# Changing a nanobody against a thiamine-binding protein domain

The target is a small protein annotated as containing a thiamine-binding protein domain. The binding site spans strands, their neighboring loops and several helices, including a C-terminal helix that mixes hydrophobic and charged side chains.

Target sequence: MAIMEISVIPLGTGSTSLGRYVADIEKYLSEKNIPHKLTDMGTIIEGDVEELLKIAREVHEIPFKAGAKRVYTAIKIDDRRDKEVHLGDKVEHVKKHLNEAFT

Starting nanobody: EVQLLESGGGLVQPGGSLRLSCAASGFTLRFYDMYWVRQAPGKGPEWVSTISGRDGSTYYADSVKGRFTISRDNSKNTLYLQMNSLRAEDTAVYYCAKFFFLEGEVYGVYRGQGTLVTVSS

The predicted pose of the binder on its target:
Amino acid sequence: MAIMEISVIPLGTGSTSLGRYVADIEKYLSEKNIPHKLTDMGTIIEGDVEELLKIAREVHEIPFKAGAKRVYTAIKIDDRRDKEVHLGDKVEHVKKHLNEAFT
Amino acid sequence: EVQLLESGGGLVQPGGSLRLSCAASGFTLRFYDMYWVRQAPGKGPEWVSTISGRDGSTYYADSVKGRFTISRDNSKNTLYLQMNSLRAEDTAVYYCAKFFFLEGEVYGVYRGQGTLVTVSS
Repeated sequence: MAIMEISVIPLGTGSTSLGRYVADIEKYLSEKNIPHKLTDMGTIIEGDVEELLKIAREVHEIPFKAGAKRVYTAIKIDDRRDKEVHLGDKVEHVKKHLNEAFT
Repeated sequence: EVQLLESGGGLVQPGGSLRLSCAASGFTLRFYDMYWVRQAPGKGPEWVSTISGRDGSTYYADSVKGRFTISRDNSKNTLYLQMNSLRAEDTAVYYCAKFFFLEGEVYGVYRGQGTLVTVSS
């Protein structure tokens, strides 16, 4: 599994149009039922690296479809395969937060 | 568009068996760790079983070890829970779920509507 942080920044737009592009990206992720977390630095998505890169391409295109002429997209991927990840640790985290996560 | 749909619940006598199904769409199930969670009437949710995405390793709650088996059919994109030697305390709504993690914290969950299992004489 990998973690992607993606920041999609339309360039050469007014400050009010920037908020619309962020909203369009959020709408896309929500309509596709892609769980994500907004941060000060971008949007965080967990998944398989192939599926993450497909999402990244689609999200990158959204400002162009809304009229942007130049888009800067930053993508960071952390795909850890050098350390064995024990599923038991994930299970213990789920158990700890289950009431909150299941609402 | 991600969807999970549980089925296979029903009324069964103690000692009986059921097989639950969870049909997944909108994502490739084999890539992800998948979970069964149950919630008995008037109680909080309880973790039941997990199957690892890539290597297929399985984990079970102590209360179900030796009686329940989690499995999947990747060609049908479907998760299963075979429940044997059922007991009254297994009565619950059963959900399949996908949890999302950031730095060891759960930040999201996707689940179906659940399927009711009732174990009663």

All structures and binding outcomes here are computed, not measured. Numbering runs sequentially along each chain, without an antibody scheme. Each trial modifies the best design so far, called the parent.

## Trial 1: Y59L, F101Y, Y107R

In the binder's CDR2 loop, Tyr59 touches target Leu87 and Gly88. In CDR3, Phe101 and Tyr107 both hydrogen-bond with target Glu46. With these changes, the binder is predicted to bind more strongly, and it becomes the parent.

Those bonds disappear, but Arg107 forms a salt bridge with target Glu5, and Leu59 rests against target Leu87 and Val91. Either the charge pair or the hydrophobic contact could outweigh the loss.

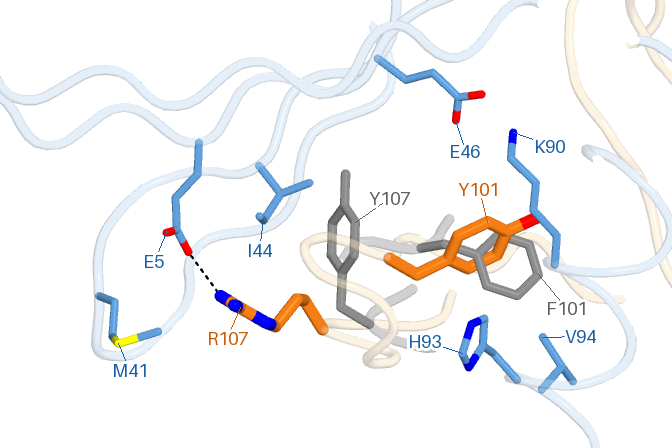
Y107R and F101Y near target Glu5, Ile44 and Val94, with old side chains gray, new ones orange and target residues blue. Only one of the repeated predictions is pictured each time, with dashes for its possible hydrogen bonds; the discussion ignores those that don't recur across predictions.

## Trial 2: Y32F, L59Y, E103L

Binder Tyr32, in CDR1, touches target Met1, Pro35 and Glu46. Leu59 meets target Leu87 and Val91, while CDR3's Glu103 pairs with target Lys76. The predicted outcome is a loss of affinity.

Phe32 loses target Met1, Tyr59 loses target Val91, and Leu103 makes a backbone hydrogen bond to target Asp78. That bond may not repay the missing salt bridge and packing.

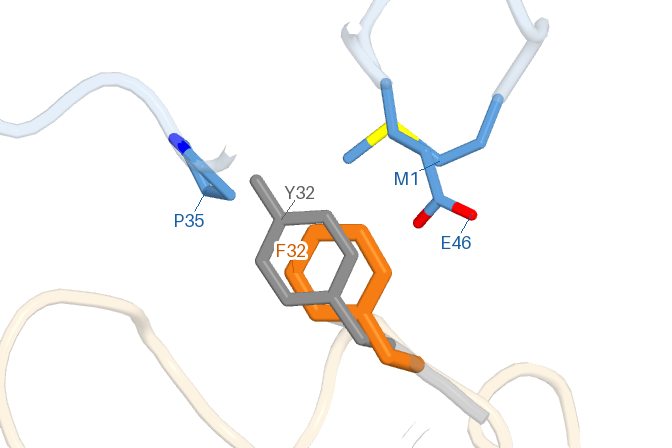
Y32F beside target Met1, Pro35 and Glu46.

## Trial 3: D33P, L59Y, R107Y

Binder Asp33 and Arg107 form salt bridges with target Lys90 and Glu5, and Leu59 covers target Leu87 and Val91. After the changes, the modelled grip is looser than the parent's.

The binder shifts, placing Pro33 on target Met1 and Tyr107 on target His36 and Lys37. Losing both charge pairs is a plausible cost.

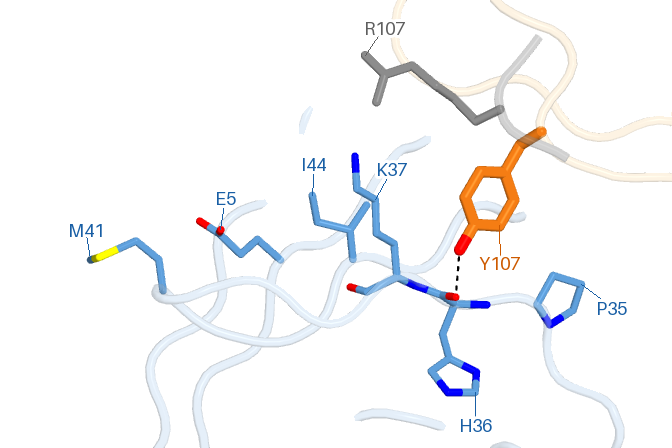
R107Y among target Glu5, His36 and Lys37.

## Trial 4: Y32F, Y35R, V109E

Binder Tyr32 lies against target Met1, Pro35 and Glu46, Tyr35 against target Val91 and Val94, and Val109 against target Phe102. The predicted interaction suffers badly.

No reliable structure emerges, so the new contacts are unknown. Placing charges against a hydrophobic helix face is probably costly, since they must shed water.

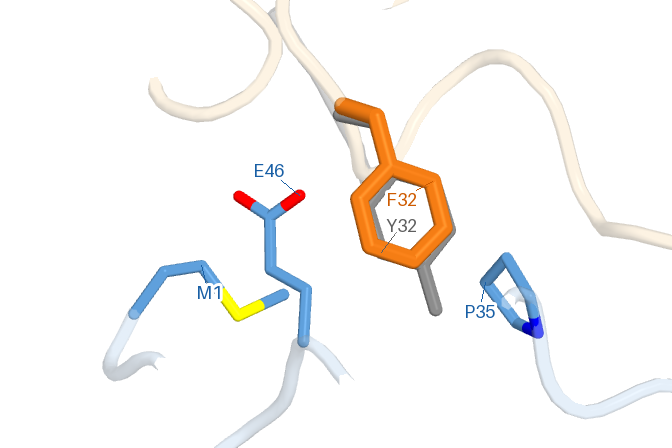
The Y32F site with target Met1, Pro35 and Glu46.

## Trial 5: Y101F, L102F, R107F

In CDR3, Tyr101 touches target Lys90 and Val94, Leu102 touches target Ile3, Glu5 and Lys76, and Arg107 pairs with that same glutamate. This variant is predicted to bind about as strongly as the parent, which stays.

In a shifted pose, Phe101 regains its backbone bond to target Glu46, binder Phe102 meets target Ile3 and Ile44, and Phe107 spreads over target Pro35 to Lys37. These contacts may offset the lost salt bridge.

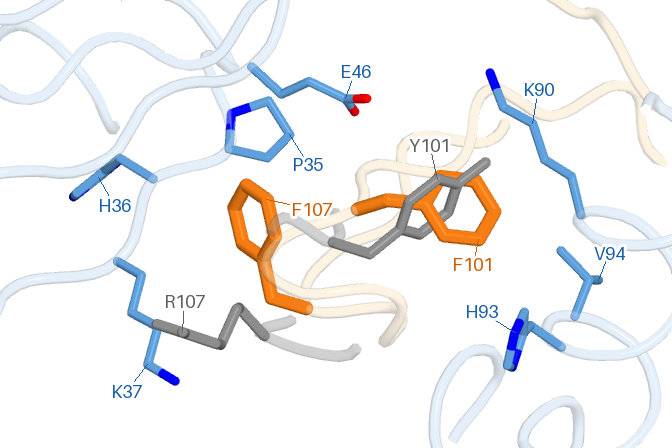
R107F and Y101F near target Pro35, Lys37, Glu46 and Val94.

## Trial 6: F27T, Y32I, F99M

Binder Phe27 and Tyr32 share target Pro35, while CDR3's Phe99 sits on target Val94, Leu98 and Phe102. Computed affinity falls.

The binder moves, Thr27 and Ile32 only graze the surface, and Met99 keeps just target Val94. The replacements probably cover less surface than the rings did.

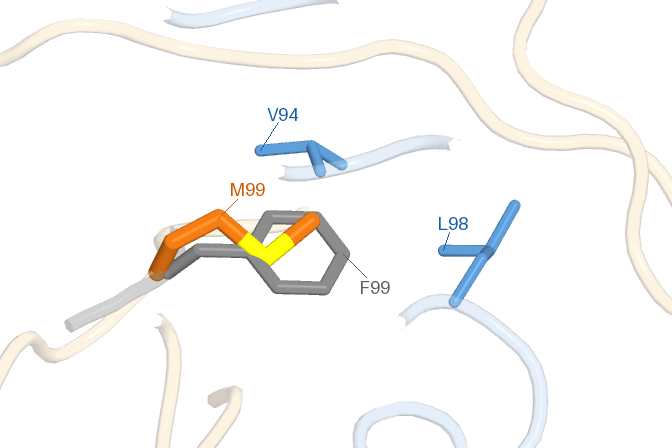
F99M near target Val94 and Leu98, with the old binder laid onto the new pose.

## Trial 7: Y35W, L59S, F99W

Binder Tyr35, Leu59 and Phe99 line the target's C-terminal helix, from its Leu87 to its Phe102. The changed binder is expected to hold on more loosely.

Trp35 adds target Lys90 and Trp99 adds target Ala101, but Ser59 hardly reaches target Leu87. Binder Thr50 and Ser52 also lose contacts, so thinner CDR2 packing may outweigh the larger rings.

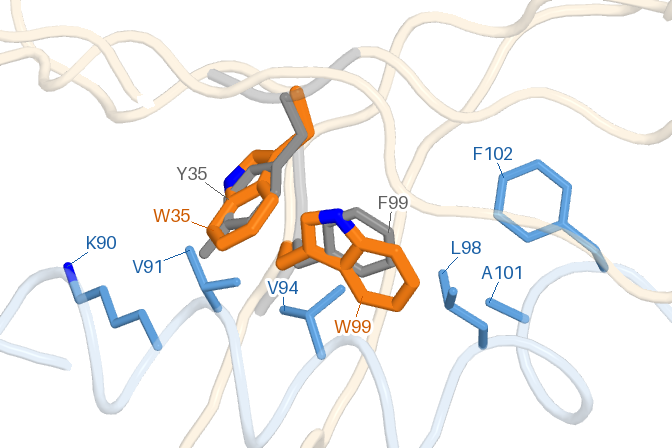
F99W and Y35W along target Lys90, Val94, Leu98 and Phe102.

## Trial 8: E103Q, R107L, V109M

Binder Glu103 and Arg107 pair with target Lys76 and Glu5, and Val109 touches target Phe102. The modelled interaction suffers.

Met109 gains target Ala101 and a backbone bond to target Lys37, while Leu107 keeps target Ile44. Gln103 makes little contact, however, and losing both salt bridges likely costs more than is gained.

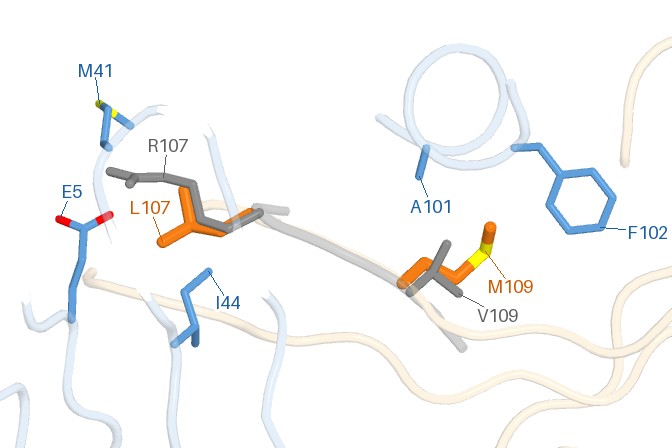
V109M and R107L with target Glu5, Ile44, Ala101 and Phe102.

## Trial 9: F27N, Y32W, S52V

Binder Phe27 and Tyr32 both contact target Pro35, and CDR2's Ser52 touches target Leu87. Predicted binding is about as strong as before, and the parent stays.

The pose shifts, with Trp32 hydrogen-bonding to target Glu51, Asn27 just brushing it, and Val52 remaining on target Leu87. New polar contacts may balance those lost.

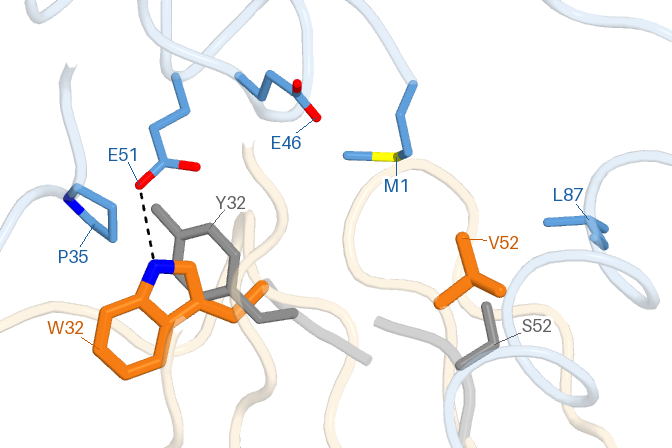
Y32W and S52V with target Pro35, Glu51 and Leu87.

## Trial 10: D33R, G104K, R107S

Binder Asp33 pairs with target Lys90, Gly104 bonds through its backbone to target His93, and Arg107 pairs with target Glu5. The prediction is lower affinity.

The pose is too uncertain to read. Arg33 might repel target Lys90, and serine cannot replace the salt bridge at binder position 107.

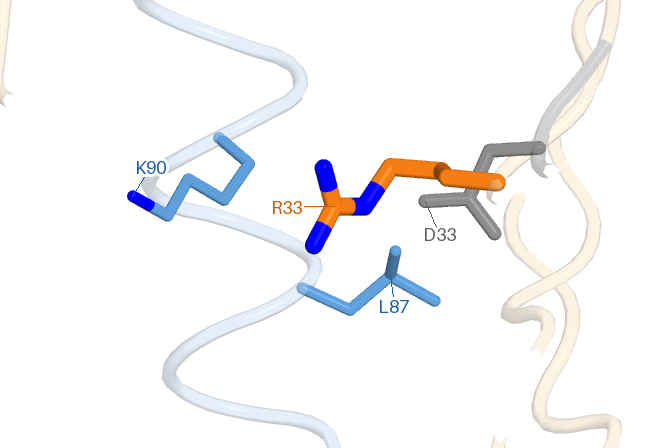
The D33R site beside target Leu87 and Lys90.

## Trial 11: Y101F, R107Y, Y110I

Binder Tyr101 touches target Lys90 and Val94, Arg107 pairs with target Glu5, and Tyr110 hydrogen-bonds to the backbone of target His36. Afterward, the binder is predicted to hold on far more tightly, and all three changes carry forward.

In a shifted pose, Phe101 bonds through its backbone to target Glu46, and Ile110 meets target Pro35. Tyr107 lies across target Pro35 to Lys37 and bonds to the backbones of target Pro35 and Glu46. The combination probably matters, since R107Y was also part of the losing variant in trial 3.

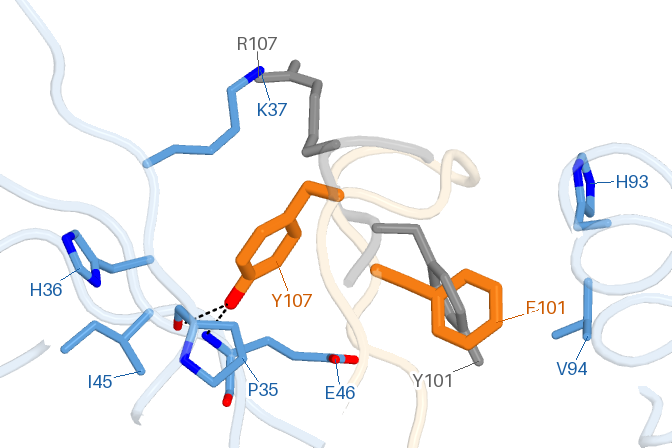
R107Y and Y101F with target Pro35, His36, Lys37, Glu46 and Val94.

## Trial 12: Y32F, F99L, F100V

Binder Tyr32 now hydrogen-bonds to target Glu51 and the backbone of target Asp48. Phe99 touches target Val94, and Phe100 touches target Pro35. The computed interaction suffers greatly.

There is no dependable pose to inspect. Removing the tyrosine hydroxyl and shrinking two CDR3 side chains could each contribute.

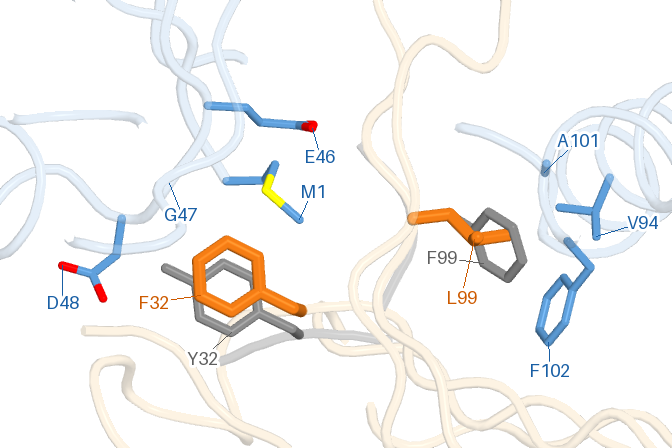
The Y32F and F99L sites with target Met1, Asp48 and Val94.

## Trial 13: F99L, V106Y, V109H

Binder Phe99 touches target Val94, Val106 touches target Val94 and His97, and Val109 touches target Ala101. This variant is predicted to bind more weakly than the parent.

Leu99 and His109 gain helix contacts, but Tyr106 trades target Val94 for Glu100, and Tyr107 loses some of its contacts. A ring at binder position 106 may fit poorly.

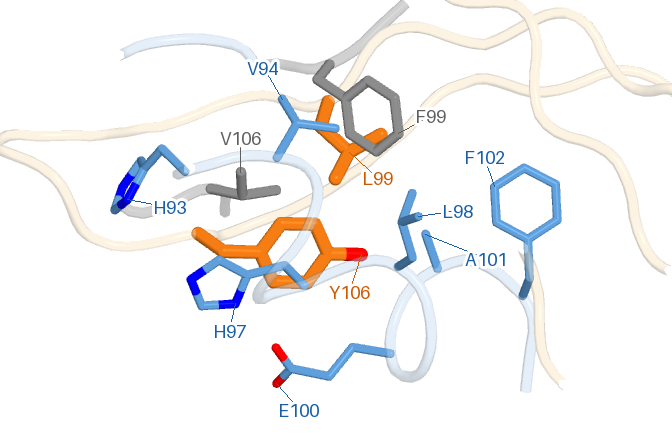
F99L and V106Y along target Val94, His97, Glu100 and Ala101.

## Trial 14: T50V, L59M, V106F

In CDR2, Thr50 touches target Leu87 and Val91, and Leu59 shares that leucine. Binder Val106 meets target Val94 and His97. A loss of affinity is predicted.

Val50 keeps the same partners and Met59 adds target Gly88. Phe106 leaves target Val94 and reaches target Glu100 and Ala101, again suggesting that a ring is too bulky for the original spot.

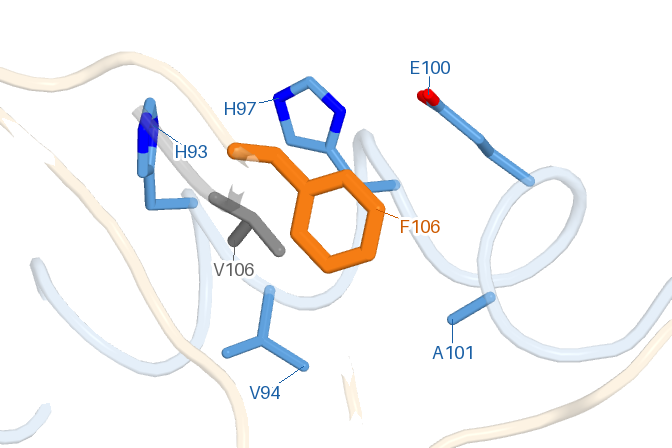
V106F beside target Val94, His97, Glu100 and Ala101.

## Trial 15: T50V, L102Y, V106I

Binder Thr50 rests on target Leu87 and Val91, Leu102 on target Ile3, Lys37 and Ile44, and Val106 on target Val94 and His97. The modelled hold tightens, making this the new parent.

Val50 and Tyr102 keep their predecessors' partners, while Ile106 touches target His93 and Val94. Closer hydrophobic packing is a plausible reason, though the contacts single out no change.

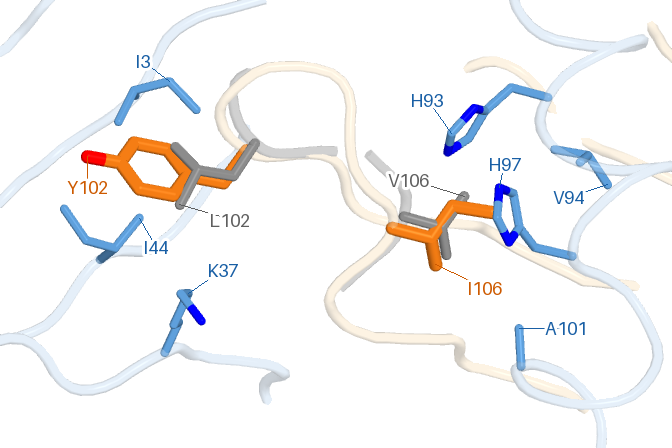
L102Y and V106I with target Ile3, Lys37, Ile44, His93 and Val94.

## Trial 16: L59W, I106A, Y107V

Binder Leu59 touches target Leu87, Ile106 touches target His93 and Val94, and Tyr107 covers target Pro35 to Lys37 while bonding to target Glu46. The predicted interaction suffers severely.

Trp59 moves to target Gly88, Ala106 scarcely reaches the helix, and Val107 has no stable contact. The smaller CDR3 side chains likely leave gaps on both surfaces.

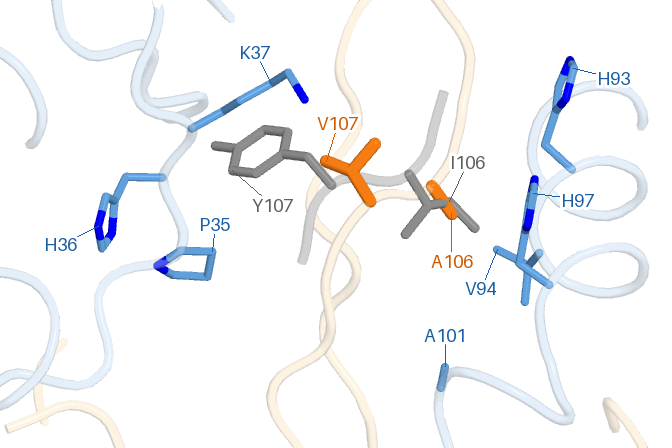
Y107V and I106A with target Pro35, Lys37, His93 and Val94.

## The best design: T50V, Y59L, L102Y, V106I, Y110I

The trial 15 design is best overall, with a confidently modelled interface and much stronger predicted binding than the start. Binder positions 101 and 107 have returned to their original residues.

Its sequence: EVQLLESGGGLVQPGGSLRLSCAASGFTLRFYDMYWVRQAPGKGPEWVSVISGRDGSTLYADSVKGRFTISRDNSKNTLYLQMNSLRAEDTAVYYCAKFFFYEGEIYGVIRGQGTLVTVSS

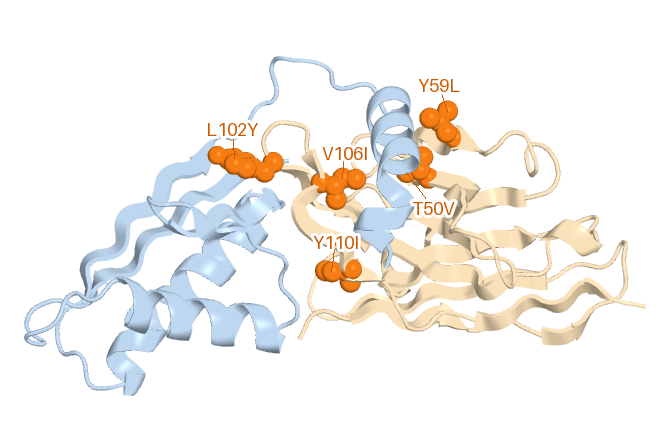
The whole final complex, with the target pale blue, the binder pale orange and side chains that differ from the start as orange spheres.

## What this target wants

The predictions favor hydrophobic cover along the target's Leu87, Val91, Val94, Leu98 and Phe102. Binder Tyr35, Val50, Leu59, Phe99 and Ile106 supply it, together with framework Val37, Pro45, Trp47 and Tyr95. Position 106 appears to suit a medium, branched side chain.

Around target Pro35, Lys37, Ile44 and Glu46, the favored design places rings at binder positions 100, 101, 102 and 107, with Phe101 and Tyr107 hydrogen-bonding to that glutamate. In CDR1, Thr28 and Tyr32 offer hydrogen bonds to target Glu51, and Asp33 complements target Lys90.

The predictions disfavor variants that put charges against the hydrophobic helix face, place a ring at binder position 106, replace binder Phe99 or Asp33, or shrink CDR3's contact residues. Because every trial combines changes, each of these single-position lessons remains an inference.